# Nanobody changes at the interface with a YfcL family protein

The target is a bacterial YfcL family protein.

Target sequence: MLDPLAARGEAIHKALLAMESECAEVDLFPLGYMIPQVELVLENADYAADDVVAEDFDATFEEWMHHAFAQDSMSVDDRERIGELWTEVRKRAQTTVGA

Starting nanobody, numbered sequentially along the chain: EVQLVESGGGVVQPGRSLRLSCAASGFFLLLRSMHWVRQAPGKGLEWIGNILNPRRIKYNPSLKSLVTISRDDSTNTLYLQMNSLRAEDTAIYYCARGKKGSSPTSLDIGAFDYWGKGTLVTVSS

Co-folded model of the target and the binder:
């Protein structure tokens, strides 16, 4: 894997899009909030690819989301639901469909 | 507008410690690989180390026992702690922002897209 951080972020992005396409109406906002934030981190995070591991994406995204929640005065209920979905998508993105 | 402003340099006696600061504006440190680099009089650039996140900090092996890099995301400030200073540590110290795909150990000035103005540390008896 030439860039494991970016590859992890792309797997997360793909999983979020799949969850959004299948979700109940109540999850449209939490997923619609997270998806652009993943795109922003992938576009703006900058590092040497041989200096990172895949889980550095998760660490960076979590720090970014903490910032974004504060910037947007995110409600407790929305932070909790986003956190639940974040836990689920991390699990989905760990699953590799191999051979 | 991206700015990097180093501070904390000055004249110090051998054996003492010094902490340098780099205040960043125009971007978030938490999204970038940040580096400390120094240049002694008449010498080339020497990479000191970098930080991507608190669990991803790397150092020049020759300096590892003397320096510590840290970051405060709430103030968007990068730090360099230097201990047991020696005369050969006299240099201008720069913070620099890494470019995507650049090696953190590169001595090529093109590996960094923004530099501070530097802060001079003089270690003298």
């Amino acid at each position: 894997m030439l860039d494991p951080l970016a590859a992890r972020g792309e797997a997360i992005h793909k999983a979020l899009l799949a969850m959004e396409s299948e979700c109940a109406e109540v999850d449209l906002f939490p997923l619609g909030y997270m998806i652009p934030q993943v795109e922003l981190v992938l576009e703006n995070a900058d590092y040497a690819a041989d200096d990172v591991v895949a889980e550095d994406f998760d660490a960076t995204f979590e720090e970014w989301m903490h910032h974004a929640f504060a910037q947007d005065s995110m409600s407790v209920d929305d932070r909790e639901r986003i956190g639940e979905l974040w836990t689920e998508v991390r699990k989905r993105a760990q699953t590799t469909v191999g051979a | 507008e991206v700015q990097l402003v180093e501070s904390g340099g000055g004249v110090v006696q051998p054996g003492r410690s010094l902490r340098l600061s780099c205040a960043a504006s125009g971007f978030f440190l938490l999204l970038r690989s940040m580096h400390w680099v120094r240049q002694a009089p008449g010498k080339g650039l020497e990479w000191i180390g970098n930080i991507l996140n608190p669990r991803r900090i790397k150092y020049n092996p020759s300096l590892k026992s003397l320096v510590t890099i840290s970051r405060d995301d709430s103030t968007n400030t990068l730090y360099l702690q230097m201990n047991s200073l020696r005369a050969e540590d006299t240099a201008i110290y720069y913070c620099a922002r890494g470019k995507k795909g650049s090696s953190p150990t590169s001595l090529d000035i093109g590996a960094f897209d923004y530099w501070g103005k530097g802060t001079l540390v003089t270690v003298s008896s």

All structures here are computer models, and every effect on binding is predicted from them rather than measured.

## CDR2 and CDR3 along the target loop

Swap in L52I+K100R and the nanobody ends up a stronger binder in the prediction. Binder I52 keeps the leucine's contacts with target Y47 and V52 but trades D56 for D51. Binder R100 replaces a backbone hydrogen bond to target D46 with salt bridges to both D46 and D3.

Elsewhere, binder S33 loses its backbone hydrogen bond to target D46. Arginine's broad, charged tip plausibly suits the two carboxylates, although neither change is tested alone. Both carry forward in the current lead.

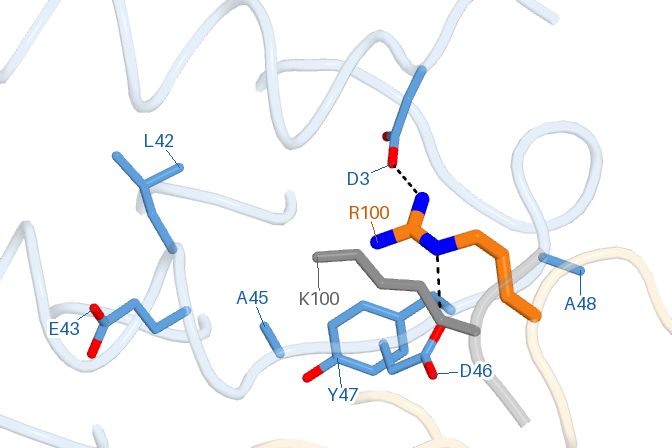
K100R near target D3, E43 and D46, with the old side chain gray, the new one orange and target residues blue. Dashes in these pictures mark polar contacts in a single prediction; only those that persist from model to model count as bonds in the text.

## CDR1 and CDR2 against the target helices

Under the F28A+N53R mutant, interaction with the target is predicted to be strongly disfavoured. In the current lead, binder F28 rests against target W64 and H67, while binder N53 hydrogen-bonds to target D56 and touches A59. The mutant cannot be placed reliably, so its contacts are unknown. Removing the aromatic ring, crowding the asparagine's site or both could be responsible.

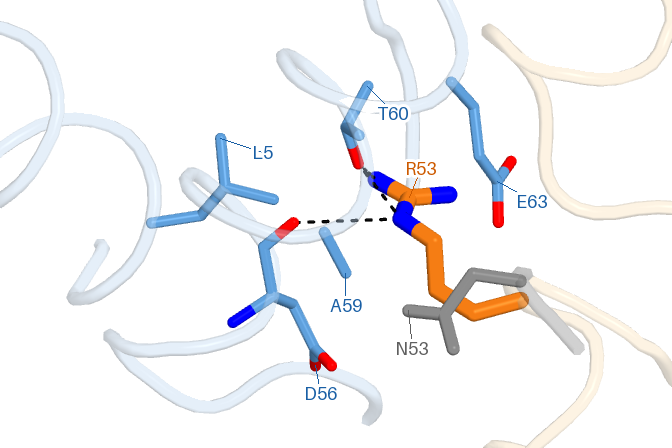
N53R beside target D56, A59, T60 and E63.

The modelled complex with the binder bearing L30K is likely much looser than with the current lead. Binder L30 lies against target E63 and W64, and its backbone hydrogen-bonds to Y47. No dependable arrangement emerges for the lysine mutant. Although target E63 offers an opposite charge, the result suggests that nonpolar contact with W64 matters more here.

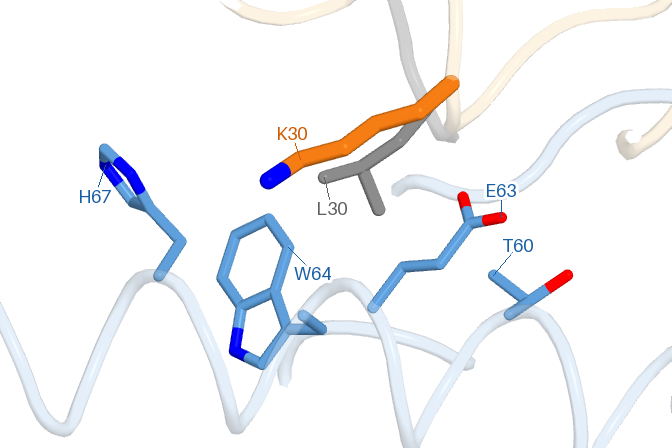
L30K among target T60, E63, W64 and H67.

Judged against the current lead, the L30P+R56S mutant's predicted hold on the target is far looser. Proline removes binder L30's branched side chain and constrains the backbone. Serine cannot reproduce the salt bridge from binder R56 to target D56. The mutant's position on the target is uncertain, and the costs of the two changes cannot be separated.

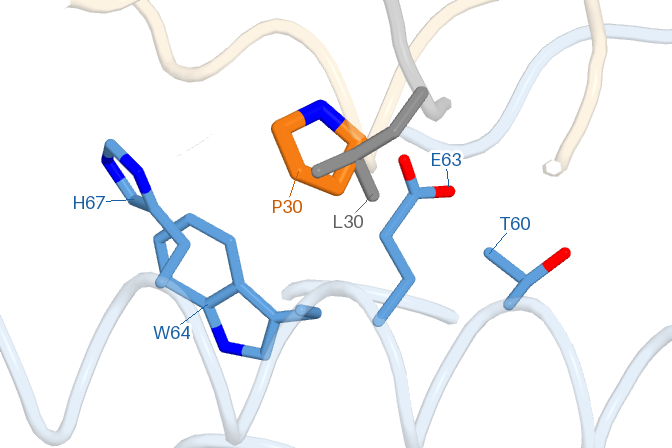
L30P facing target T60, E63, W64 and H67.

The L31M mutant is predicted to leave this binder less able to bind the target. Binder L31 nestles among target V41, N44, A45 and W64, with a backbone hydrogen bond to D46. Methionine keeps all of this except the A45 contact, while binder P104 also loses touch with target D51. A branched leucine may fill this site better than a flexible, unbranched chain.

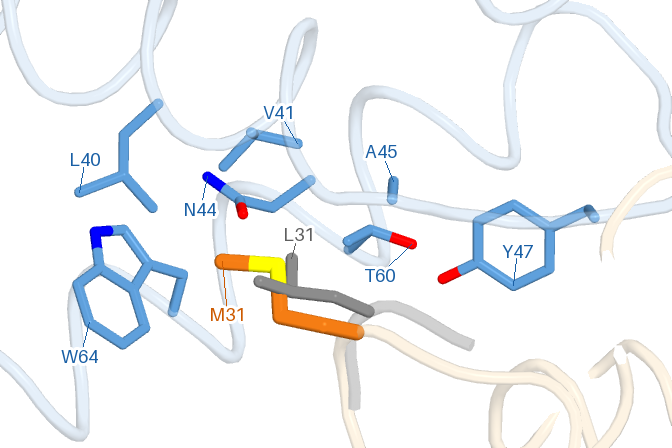
L31M surrounded by target V41, N44, A45 and W64.

## The target surface from V41 to D56

Swap in S33F+G101W and the nanobody is expected to end up a much weaker binder. Binder S33 only grazes target D46 and Y47, as binder G101 does target Y47 and A48. The mutant yields no trustworthy complex. Light contact need not mean spare room: the large rings may crowd the target loop, or losing glycine may distort CDR3.

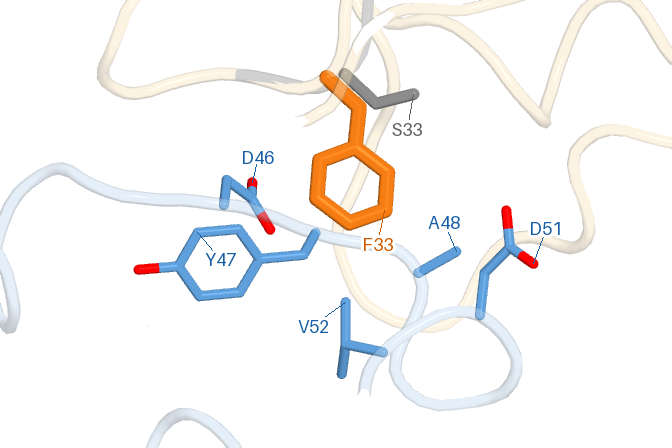
S33F near target D46, Y47, A48 and D51.

Under the R56K mutant, the computed interaction with the target is disfavoured. Lysine keeps the salt bridge to target D56 and adds a hydrogen bond to the D51 backbone, but lacks arginine's packing against D56.

Neighbouring contacts shift too. Binder I52 leaves target V52, and binder N53 loses target D56 and A59, while binder P54 and R55 gain contacts with target T60 and E63, respectively. Arginine's shape, beyond its charge, seems to help seat CDR2.

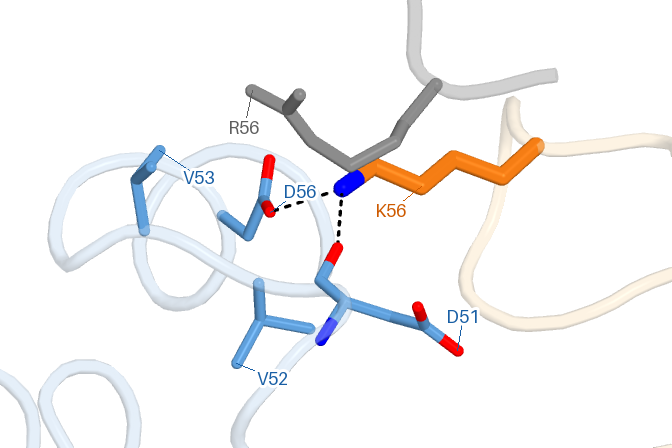
R56K alongside target D51, V52, V53 and D56.

With the binder bearing R32Y, the predicted complex is likely looser than with the current lead. Binder R32 lies against target D46, forms a salt bridge with its side chain and hydrogen-bonds to its backbone. Tyrosine keeps only the packing. The lost polar interactions probably account for the decline, since a neutral ring cannot balance the aspartate's charge.

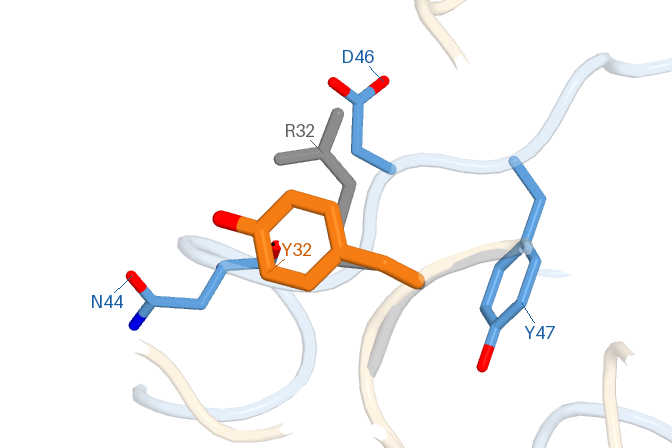
R32Y next to target N44, D46 and Y47.

Judged against the current lead, the L31K mutant's modelled grip on the target is much looser. The change puts a charge where binder L31 meets target V41, N44, A45 and W64, and no reliable binding geometry results. Stripping water from a lysine to fit it into this largely nonpolar site is probably costly.

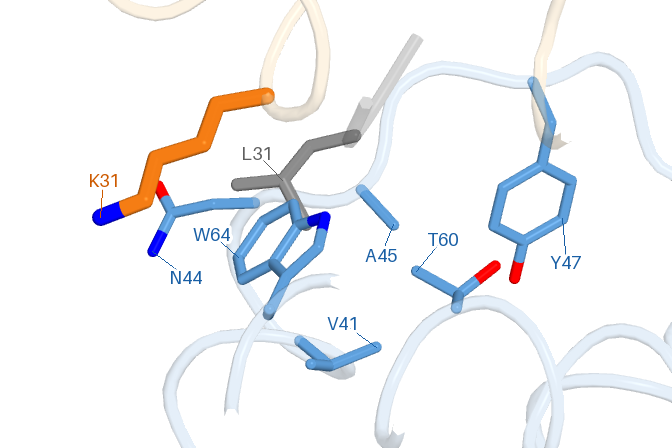
L31K among target V41, N44, A45 and W64.

The S33K+R100I mutant is expected to leave this binder less able to bind the target. Binder K33 reaches further than serine, contacting target Y47 and forming a salt bridge with D51, but binder K58 loses its own bridge to that aspartate. Binder I100 still touches target D46 but gives up the bridges to D3 and D46. The new charge pair may merely replace an old one, leaving the losses at position 100 uncompensated.

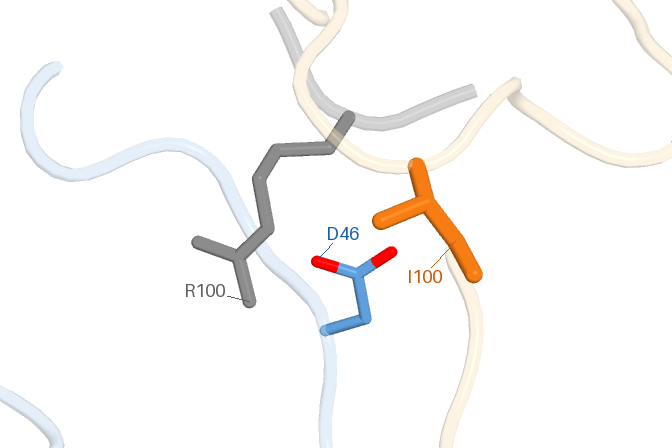
R100I beside target D46, with the old binder laid onto the new pose.

Swap in R56Y and the nanobody ends up a far weaker binder by prediction. Binder R56 both leans on target D56 and pairs with its charge, whereas tyrosine offers a rigid, neutral ring. The mutant's placement is too uncertain to read contacts from, but losing the salt bridge is a likely part of the cost.

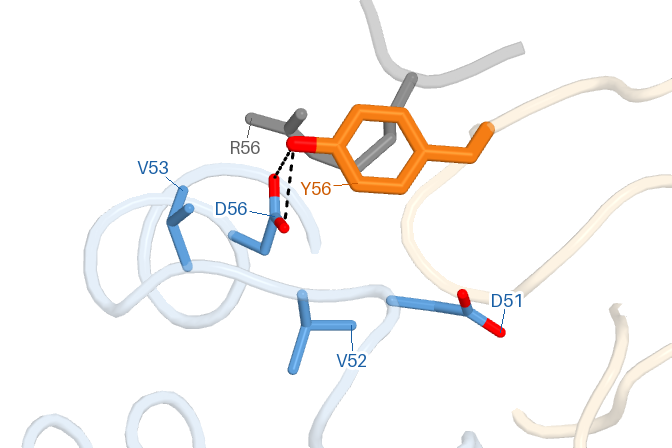
R56Y near target D51, V52, V53 and D56.

## The target helix from D56 to H67

Under the L30P+P54A mutant, interaction with the target is expected to be disfavoured. Binder P30 still meets target E63 and W64 but loses the backbone hydrogen bond to Y47. Binder A54 makes a backbone hydrogen bond to target E63, where proline only rested against it.

Binder L31 also gains target L40, while binder R100 loses its salt bridge to target D46. The two changes may pull in opposite directions, so this result does not show that each is harmful.

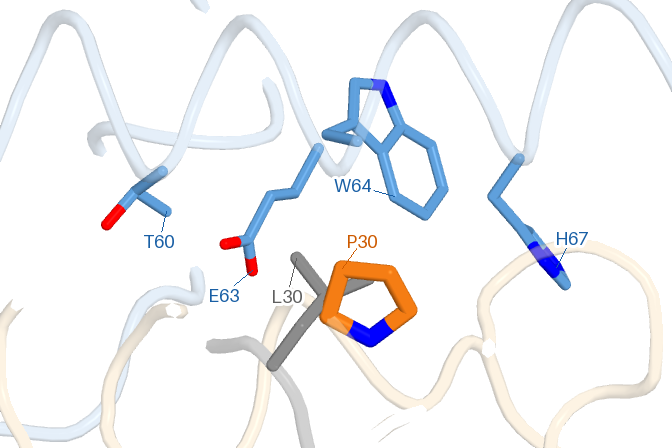
L30P beside target T60, E63, W64 and H67.

The computed complex with the binder bearing L30D+P104H is likely looser than with the current lead. Binder D30 keeps contact with target E63 and W64 and hydrogen-bonds to H67, but loses the bond to Y47 and brings a negative charge close to E63. Binder H104 touches target D51, as proline did.

New hydrogen bonds form to target E43 and D46, while the salt bridge from binder R100 to target D46 disappears. Repulsion and the lost bridge may outweigh the gains.

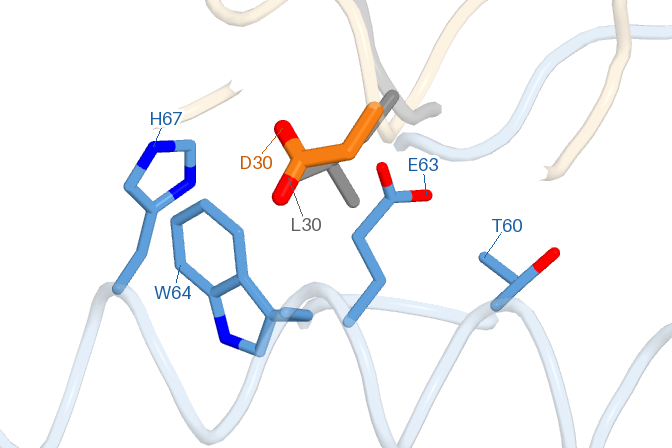
L30D facing target T60, E63, W64 and H67.

Compared with the current lead, the R56F mutant's predicted hold on the target is far looser. Phenylalanine cannot replace the salt bridge from binder R56 to target D56, and the model settles on no convincing complex. Both aromatic replacements fare very poorly, while lysine costs less, which supports a need for positive charge here.

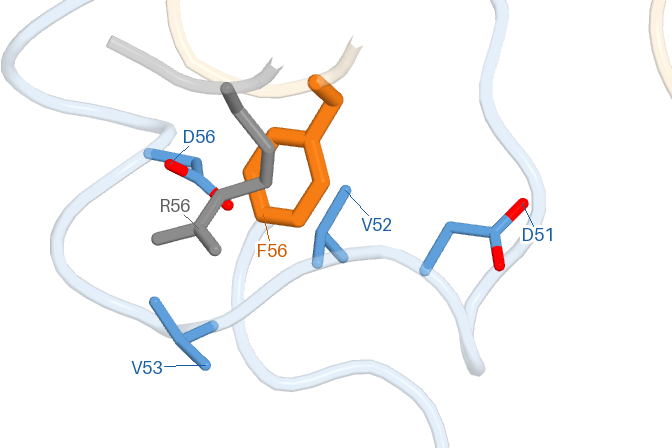
R56F alongside target D51, V52, V53 and D56.

The L31V mutant is predicted to leave this binder less able to bind the target. Valine retains the contacts with target N44, A45, D46 and W64 and adds a backbone hydrogen bond to Y47, but no longer reaches V41. Binder F28 also loses target H67. Valine is branched and nonpolar like leucine, but appears too short to span the site.

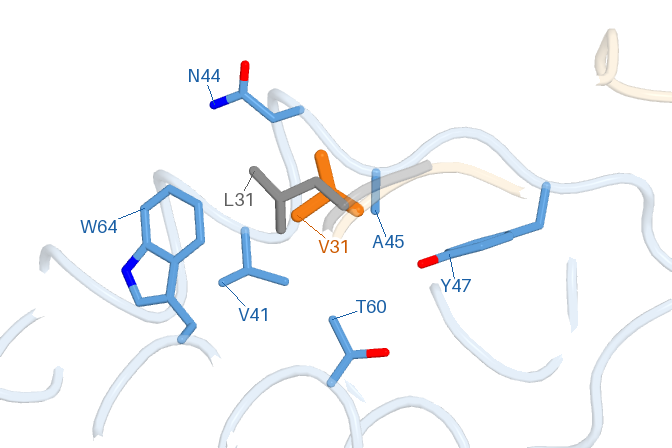
L31V among target V41, N44, A45 and W64.

Swap in P54S and the nanobody is predicted to end up a much stronger binder. Binder P54 simply rests against target E63, whereas serine hydrogen-bonds to it through both backbone and side chain. Proline has no backbone NH, so gaining that donor and a hydroxyl probably suits the glutamate well.

CDR1 contacts shift as well. Binder L31 gains target L40 and binder R32 gains target N44, while their respective backbone bond and salt bridge to target D46 are lost. In CDR2, binder N53 adds a hydrogen bond to target T60. P54S joins L52I+K100R in the current lead.

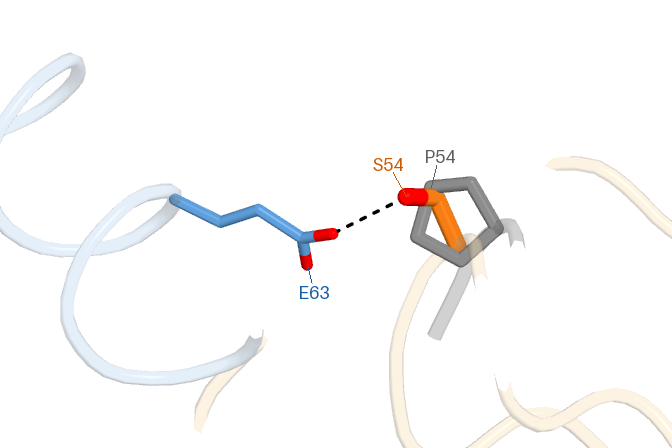
P54S next to target E63.

## The start of CDR1

Under the L29V mutant, the modelled interaction with the target is favoured. Neither leucine nor valine at binder position 29 makes a lasting contact with the target, so the contacts do not explain the gain. An indirect effect on the shape of CDR1 is possible. L29V carries forward in the current lead.

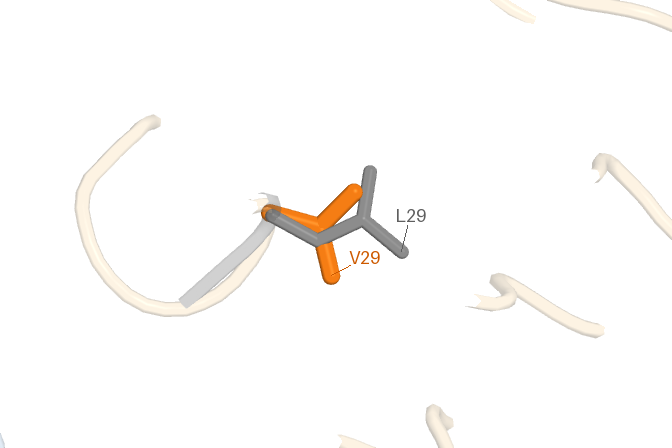
L29V, with no target residue close enough to be drawn.

With the binder bearing F28R+L30N, the predicted complex is likely much looser than with the current lead. Beforehand, binder F28 and L30 each lie against target W64 and H67. Both replacements still touch W64, but packing against H67 gives way to a hydrogen bond from binder R28.

Binder L31, R32 and N53 also lose their respective contacts with target L40, N44 and T60. Gains elsewhere, including a restored salt bridge from binder R100 to target D46, do not compensate. Polar side chains seem a poor cover for this aromatic patch, though each change's share is unknown.

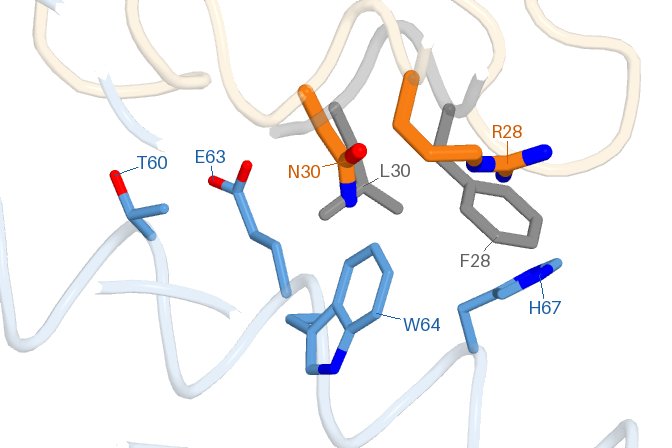
F28R+L30N near target T60, E63, W64 and H67.

## The whole interface

The best design overall carries L29V+L52I+P54S+K100R. Its interface is modelled with confidence, and it is predicted to bind far better than the starting nanobody.

Final sequence: EVQLVESGGGVVQPGRSLRLSCAASGFFVLLRSMHWVRQAPGKGLEWIGNIINSRRIKYNPSLKSLVTISRDDSTNTLYLQMNSLRAEDTAIYYCARGKRGSSPTSLDIGAFDYWGKGTLVTVSS

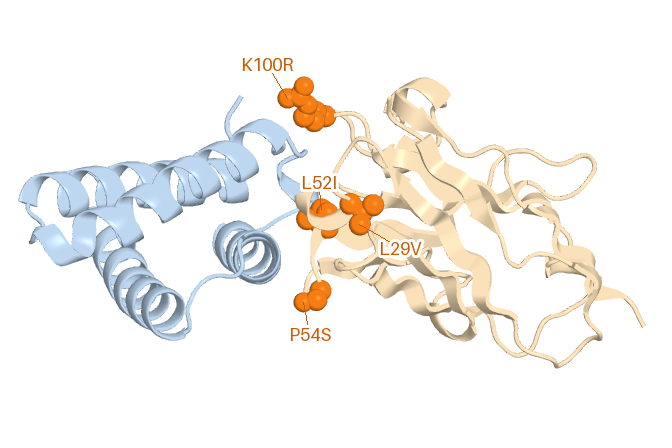
The whole final complex, with the target pale blue, the binder pale orange and side chains that differ from the start as orange spheres.

The predictions favour a binder with nonpolar CDR1 side chains around target W64. Binder F28 and L30 cover target W64 and H67, while binder L31 spans target L40, V41, N44 and W64. Leucine is preferred at position 31 over methionine, valine and especially lysine. Valine is favoured over leucine at binder position 29, without steady target contact.

Along the target's acidic surface, the predictions favour hydrogen-bond donors and well-placed positive charges. Binder S54 and framework R71 engage target E63, binder N53 bonds to target D56 and T60, and binder R56 pairs with target D56. Binder I52, against target Y47 and V52, and binder R100, near target E43 to D46, are supported as a pair.

The predictions argue against charged or polar replacements in the nonpolar CDR1 patch, against lysine or neutral side chains at binder position 56, and against tyrosine in place of binder R32. Mutants with proline at binder position 30, or large rings at both 33 and 101, also fare poorly. Although the target is acidic, added positive charge appears useful only where it reaches a polar partner without displacing nonpolar packing.